Substitutions in a minibinder against a MaoC-like domain-containing protein

The target is a MaoC-like domain-containing protein.

Target sequence: MGVGETVKISRKFSEKDVEKRSNLTGDANPIFLSREFAREVGFDRQLIPGDLLGTIISNILGTKLPGLGTNWLKQEFRFLNPAYVGDEITGKVEITRIRPEKDLVDLKNTCIRSDGTTVLQGKSLVLVKDLQQS

Starting binder: MKIKVEYDPEKGLIKVYVAEKLTPLQQLFVALSAVDNVFGPSPEITVSREKLEDNPDGVLVRVKEEQDGETRKAKVLIEYISKEELEEKLQ

Predicted structure:
Amino acid sequence: MGVGETVKISRKFSEKDVEKRSNLTGDANPIFLSREFAREVGFDRQLIPGDLLGTIISNILGTKLPGLGTNWLKQEFRFLNPAYVGDEITGKVEITRIRPEKDLVDLKNTCIRSDGTTVLQGKSLVLVKDLQQS
Amino acid sequence: MKIKVEYDPEKGLIKVYVAEKLTPLQQLFVALSAVDNVFGPSPEITVSREKLEDNPDGVLVRVKEEQDGETRKAKVLIEYISKEELEEKLQ
């Protein structure tokens, strides 16, 4: 594991995924649930909620890079453009700094729609135990 | 899931009590959802955890939104609270 190492994962969120999210959170905002409402307010279709987009990044951190044994301490998200239900979203993380004496890794993150539009830019600070052994 | 929201308009602070054991991924999810639910979409969000616990009895999600130049920012801190504190708040 080194500075500049990257991982990408692509994912789609269906209407059913967003409905499950709304049932869990109680957030029934029609911008996420109704195509008709989304179009009335100027979008192509329902938006993917930002919390679901953030899970793409957090899943990469915990399963791929740095991977198992990673615990996030801080995550920053900047949502630049809408993402739409049914789009294929590609999340990317890249290591920007390693502090092995503190077991810390800094990463920069993006989520991009299939048309190349950046939806999310962010940063993560994570704890990865035993970095000095690797 | 049992949720209670307390709002302090003078401090611009929201407290969201979640009486559920959440994985680290679910904690991030709940933190981001709390911002959207309370303040509407925020273009910049920072989420921090005070401690790293795998199986808490519940969490307190503290959300503060502020203007930084022309950008709205939400700062979210996740704290772990005891079952007794949760029961007291959720009455």

Every structure and binding outcome here is a computational prediction, not a measurement.

Step 1 changes binder Phe29 to Tyr, Ile45 to Val and Arg49 to His. Phe29, on the first helix, touches target residues including Thr25 and Asp51, while Ile45 and Arg49, on a strand, pair with the backbone of target Phe77 and Leu73. Predicted binding is much weaker. No reliable pose emerges, so the cause is unclear, and the starting design remains the parent.

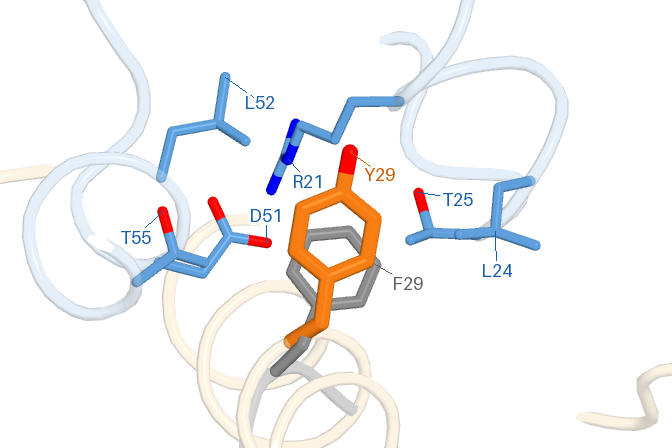
Phe29 to Tyr, with the old side chain gray, the new one orange, and target residues including Thr25 and Asp51 blue. Each close-up shows one of several predicted models, with close polar atoms joined by dashes; only those that persist from model to model count as bonds in the text.

Step 2 changes Leu28 to Ile, Ser42 to Phe and Arg49 to Leu. Helix residue Leu28 lies against target Trp72, Gln75 and Phe77, Ser42 grazes target Phe79, and Arg49 also contacts Trp72. The set is predicted to be very harmful. The binder again cannot be placed reliably, leaving no contacts to interpret.

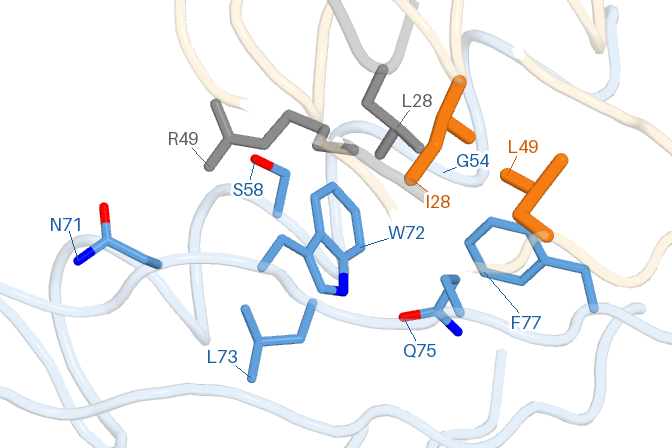
Leu28 to Ile and Arg49 to Leu, with target Trp72, Leu73, Gln75 and Phe77.

Step 3 changes Asp36 to Gln and Arg49 to Lys. On the helix, Asp36 forms a salt bridge with target Arg21 and touches target Phe32, close to the like charge of target Asp27. The pair is predicted to diminish binding. Lys49 keeps the arginine's contacts, but Gln36 only brushes the target, so the likely cost is a salt bridge lost with little packing in return.

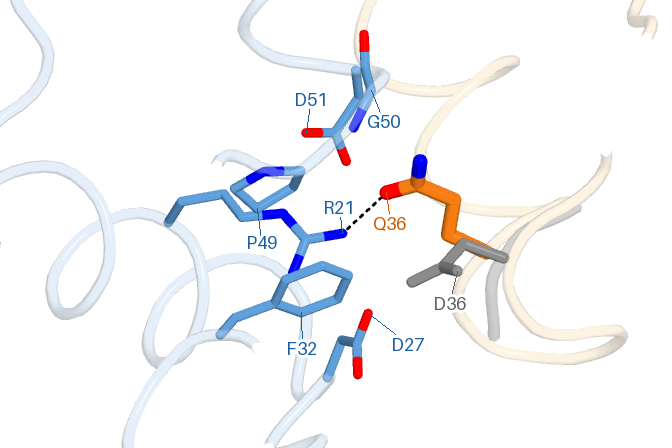
Asp36 to Gln, with target Arg21, Asp27 and Phe32.

Step 4 changes the same Asp36 to Ser, and Pro43, which pairs with the backbone of target Phe79, to Tyr. Predicted binding is weaker. Ser36 hydrogen bonds to target Arg21 and Tyr43 leans on Phe79, but binder Leu25, Leu28 and Phe29 all lose some packing, suggesting a less well seated helix.

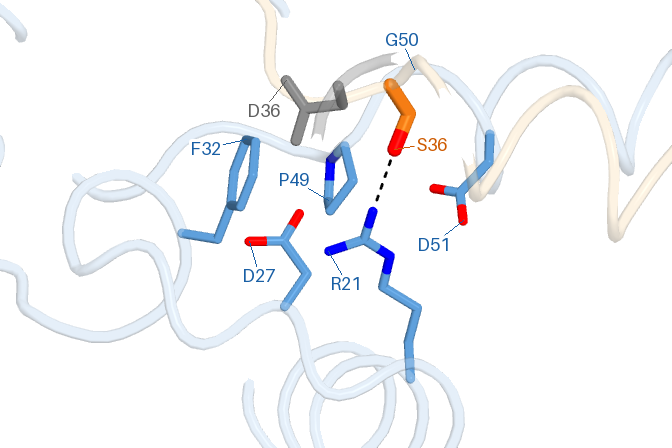
Asp36 to Ser, with target Arg21 and Asp51.

Step 5 changes Asp36 to Ile, Asn37 to Gln and Ser42 to Pro. Asn37 touches target Asp27, near the Asp36 salt bridge, and Ser42 skims target Phe79. Together they are predicted to boost binding greatly, and this becomes the parent. Ile36 packs against target Phe32, Gly50 and Asp51, while the other two positions keep their contacts. Trading charge repulsion for hydrophobic packing probably helps, though no substitution is tested alone.

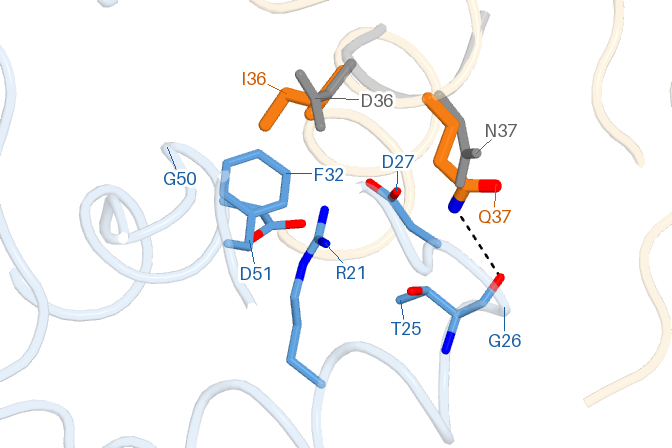
Asp36 to Ile and Asn37 to Gln, with target Asp27, Phe32, Gly50 and Asp51.

Step 6 changes Leu25, which touches target Thr55, to Phe, and the newly packed Ile36 to Val. Predicted binding is about the same, and the parent stays. Phe25 reaches a patch including target Ser58, Leu61 and Trp72, whereas Val36 keeps only target Phe32, so gain and loss may cancel.

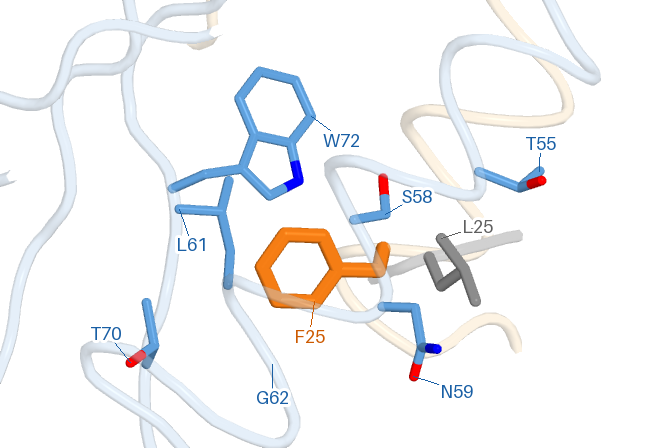
Leu25 to Phe, with target Thr55, Ser58, Leu61 and Trp72.

Step 7 changes Gln27 to His, Phe29 to Leu and Arg49 to Gln. Gln27 has no steady partner, Phe29 rests on target Arg21, Thr25 and Asp51, and Arg49 hydrogen bonds to target Asn71, Trp72 and Leu73. This is predicted to destabilize the complex severely. Without a dependable pose, lost aromatic packing is only a guess at the cause.

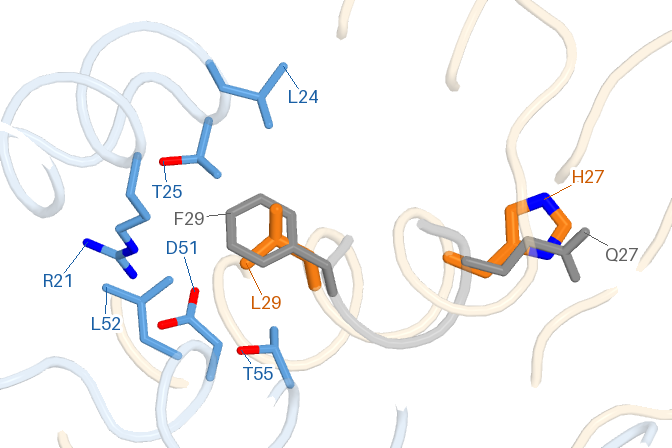
Phe29 to Leu and Gln27 to His, with target Arg21, Thr25 and Asp51.

Step 8 changes Ile3, which has no steady contact, to Met, and Leu28, against target Trp72 and Phe77, to Phe. The substitutions are predicted to be harmful. Met3 reaches target Thr25 and Phe28 adds target Gln75, but binder Leu25 and Phe29 lose contacts. The larger ring may push the helix out of position.

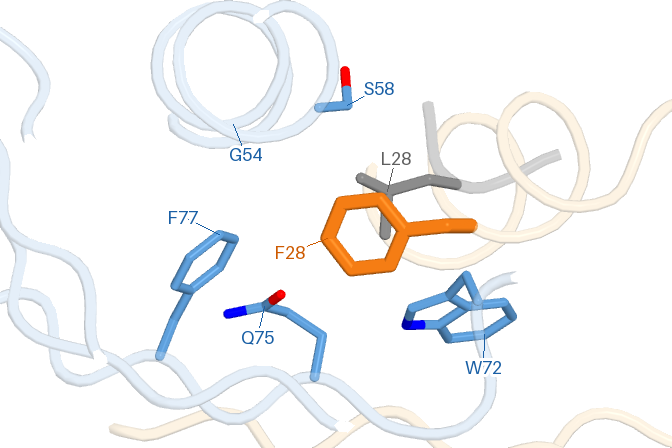
Leu28 to Phe, with target Trp72, Gln75 and Phe77.

Step 9 changes Glu44 to Thr and Asp54 to Lys. Glu44 forms a salt bridge with target Arg78, and Asp54 grazes target Asn71. Predicted binding is weaker. Thr44 touches target Glu76 and Arg78, and Lys54 finds no partner. The missing charge pair is a plausible cause.

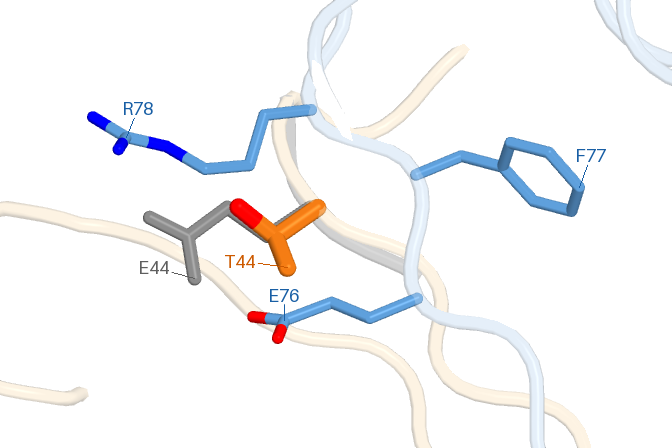
Glu44 to Thr, with target Glu76 and Arg78.

Step 10 changes Leu25 to Phe, Pro43 to Asp and Arg49 to Tyr. Leu25 touches target Thr55, Pro43 skims target Phe77 and Phe79, and Arg49 holds target Asn71 through Leu73. These are predicted to diminish binding sharply. Phe25 packs more widely and Asp43 pairs with Phe79, but Tyr49 lacks the hydrogen bonds to Asn71 and Trp72, and other binder contacts with Trp72 vanish. Disruption there probably outweighs the gains.

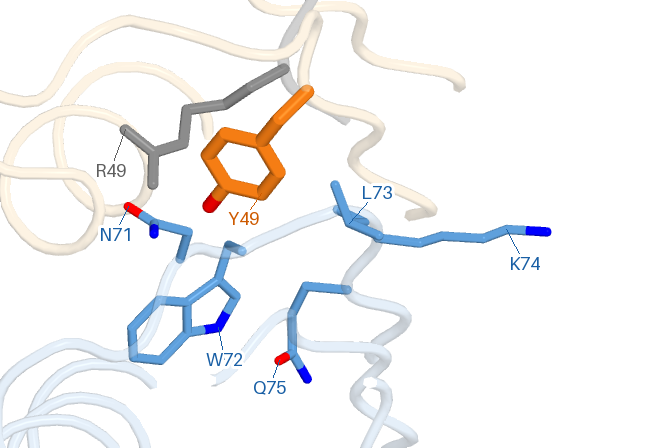
Arg49 to Tyr, with target Asn71, Trp72 and Leu73.

Step 11 changes Leu25 to Glu and Arg49 to Leu, starting from those same contacts. Predicted binding is stronger, giving a new parent. Glu25 touches target Ser58, and the binder strand slides by two residues: Ile45, Val47 and Leu49 now pair with target Phe79, Phe77 and Gln75, and Lys51 inherits the role of Arg49. Binder Ile3 also gains a backbone hydrogen bond to target Leu24. The new alignment may explain the gain, and since Leu49 also appears in step 2, its effect seems to depend on the accompanying substitutions.

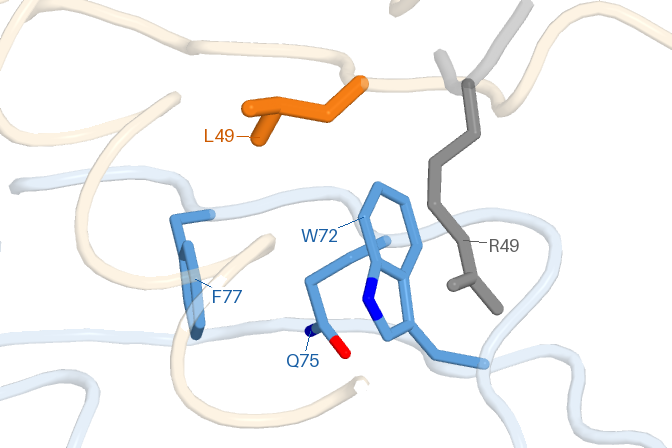
Arg49 to Leu, with the old binder overlaid on the new pose beside target Trp72, Gln75 and Phe77.

Step 12 changes Met1 to Tyr, Lys51 to Ser and Glu66 to Asp. Met1 touches target Leu24, Lys51 bonds to target Asn71 through Leu73, and Glu66 forms a salt bridge with target Arg78. The combination is predicted to be very harmful. Tyr1 and Asp66 keep their partners, but Ser51 loses the hydrogen bonds to Asn71 and Trp72, making its short side chain the main suspect.

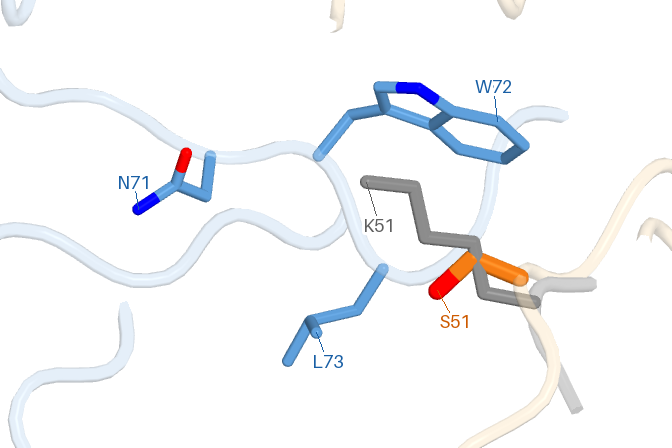
Lys51 to Ser, with target Asn71, Trp72 and Leu73.

Step 13 changes Gln27 to Met and Lys51 to Tyr. Both old residues lie against target Trp72. Predicted binding is far weaker. Met27 loses touch, and Tyr51 keeps the backbone pairing but not the hydrogen bonds to target Asn71 and Trp72. As in step 10, a ring seems a poor replacement for a long, flexible hydrogen bond donor.

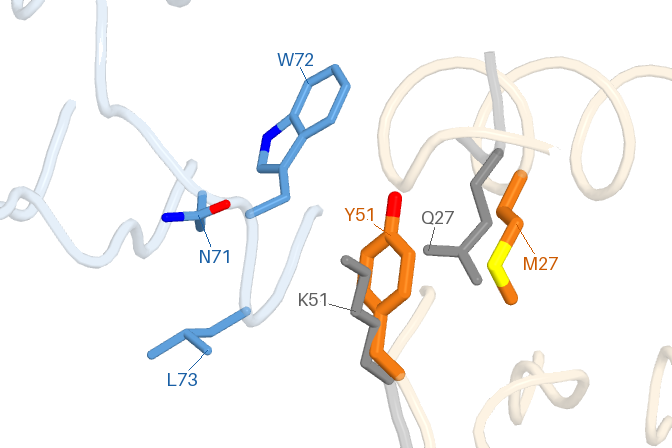
Lys51 to Tyr and Gln27 to Met, with target Asn71, Trp72 and Leu73.

Step 14 changes Glu25 to Asp, Val47 to Phe and Glu50 to Lys. The old residues contact target Ser58, Phe77 and Lys74, respectively. This is predicted to destabilize the complex greatly. Phe47 adds packing against target Phe77 and Phe79, but Asp25 and Lys50 lose their partners. Shorter reach at 25 and repulsion between Lys50 and target Lys74 could both contribute.

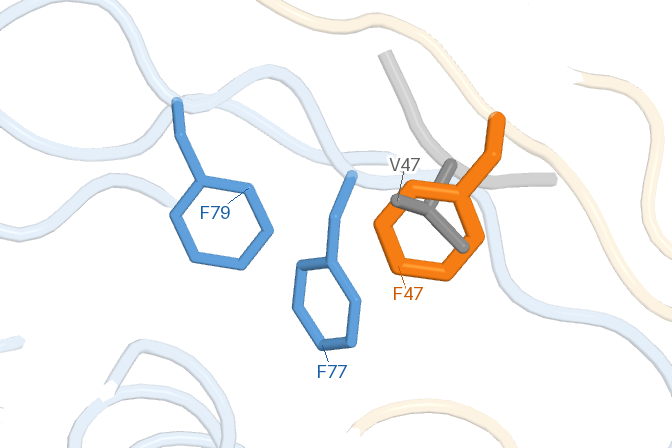
Val47 to Phe, with target Phe77 and Phe79.

Step 15 changes Glu44 to Trp and Val47 to Lys. Glu44 now only brushes target Phe79 and Leu80, while Val47 pairs with target Phe77. The substitutions are predicted to be harmless but bring no clear gain, so the parent stays. Trp44 covers target Phe43 and Leu80 through Pro82, and Lys47 keeps the backbone pairing. Packing lost elsewhere may offset the added surface.

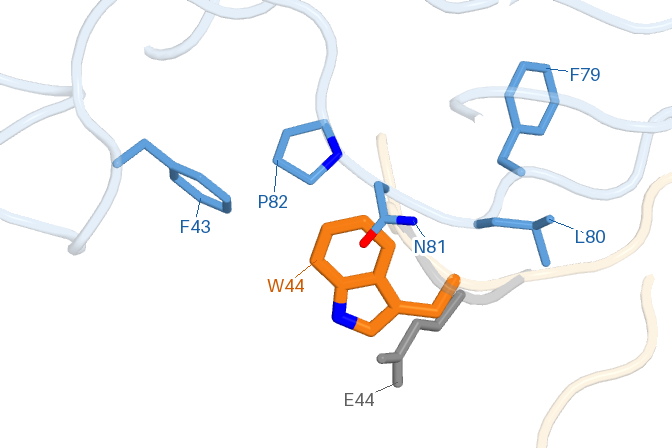
Glu44 to Trp, with target Phe43, Leu80, Asn81 and Pro82.

Step 16 changes Ile45 to Ala and Gln67 to Met. Ile45 meets target Phe79 through both backbone and side chain, and Gln67 has no steady contact. The pair is predicted to be helpful and is kept. Ala45 retains only the backbone bond and Met67 has no partner, but binder Phe29 and Pro43 gain packing against target Arg21 and Phe43. A smaller residue at 45 may let the binder settle, though the contacts do not establish this.

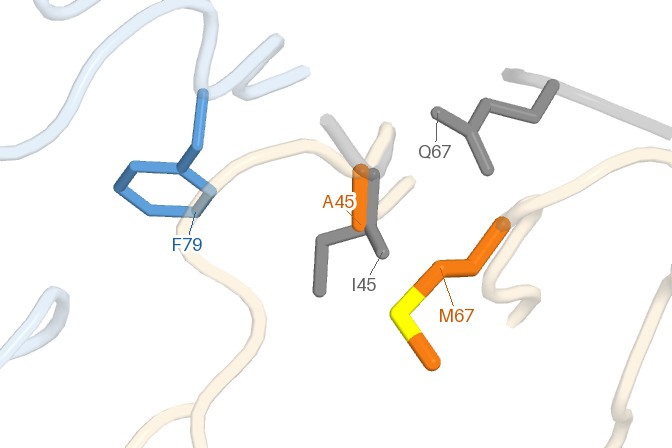
Ile45 to Ala and Gln67 to Met, with target Phe79.

The best design carries Glu25, Ile36, Gln37, Pro42, Ala45, Leu49 and Met67, and its predicted binding is much stronger than that of the starting binder.

Its sequence: MKIKVEYDPEKGLIKVYVAEKLTPEQQLFVALSAVIQVFGPPPEATVSLEKLEDNPDGVLVRVKEEMDGETRKAKVLIEYISKEELEEKLQ

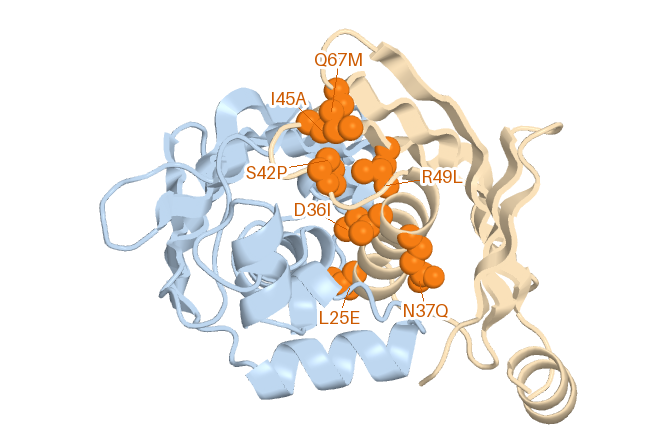
The final complex, with the target pale blue, the binder pale orange and the substituted side chains as orange spheres.

For this target, the predictions favor a helix with hydrophobic side chains at binder positions 28, 29, 32 and 36, plus Ser33 to hydrogen bond with target Asp51. Designs fare better with Leu at 28, Phe at 29 and a branched, nonpolar residue at 36 than with the alternatives tried, although these always come with other substitutions.

They also favor a strand that pairs through binder positions 45, 47, 49 and 51 with target Phe79, Phe77, Gln75 and Leu73. The most consistent preference is a long, basic side chain beside target Asn71 and Trp72, supplied by Arg49 or, after the shift, Lys51. The predictions argue against Ser or Tyr in that spot and, more tentatively, against positive charge facing target Lys74. None of the designs that add an aromatic residue improves predicted binding, even when the ring finds new contacts.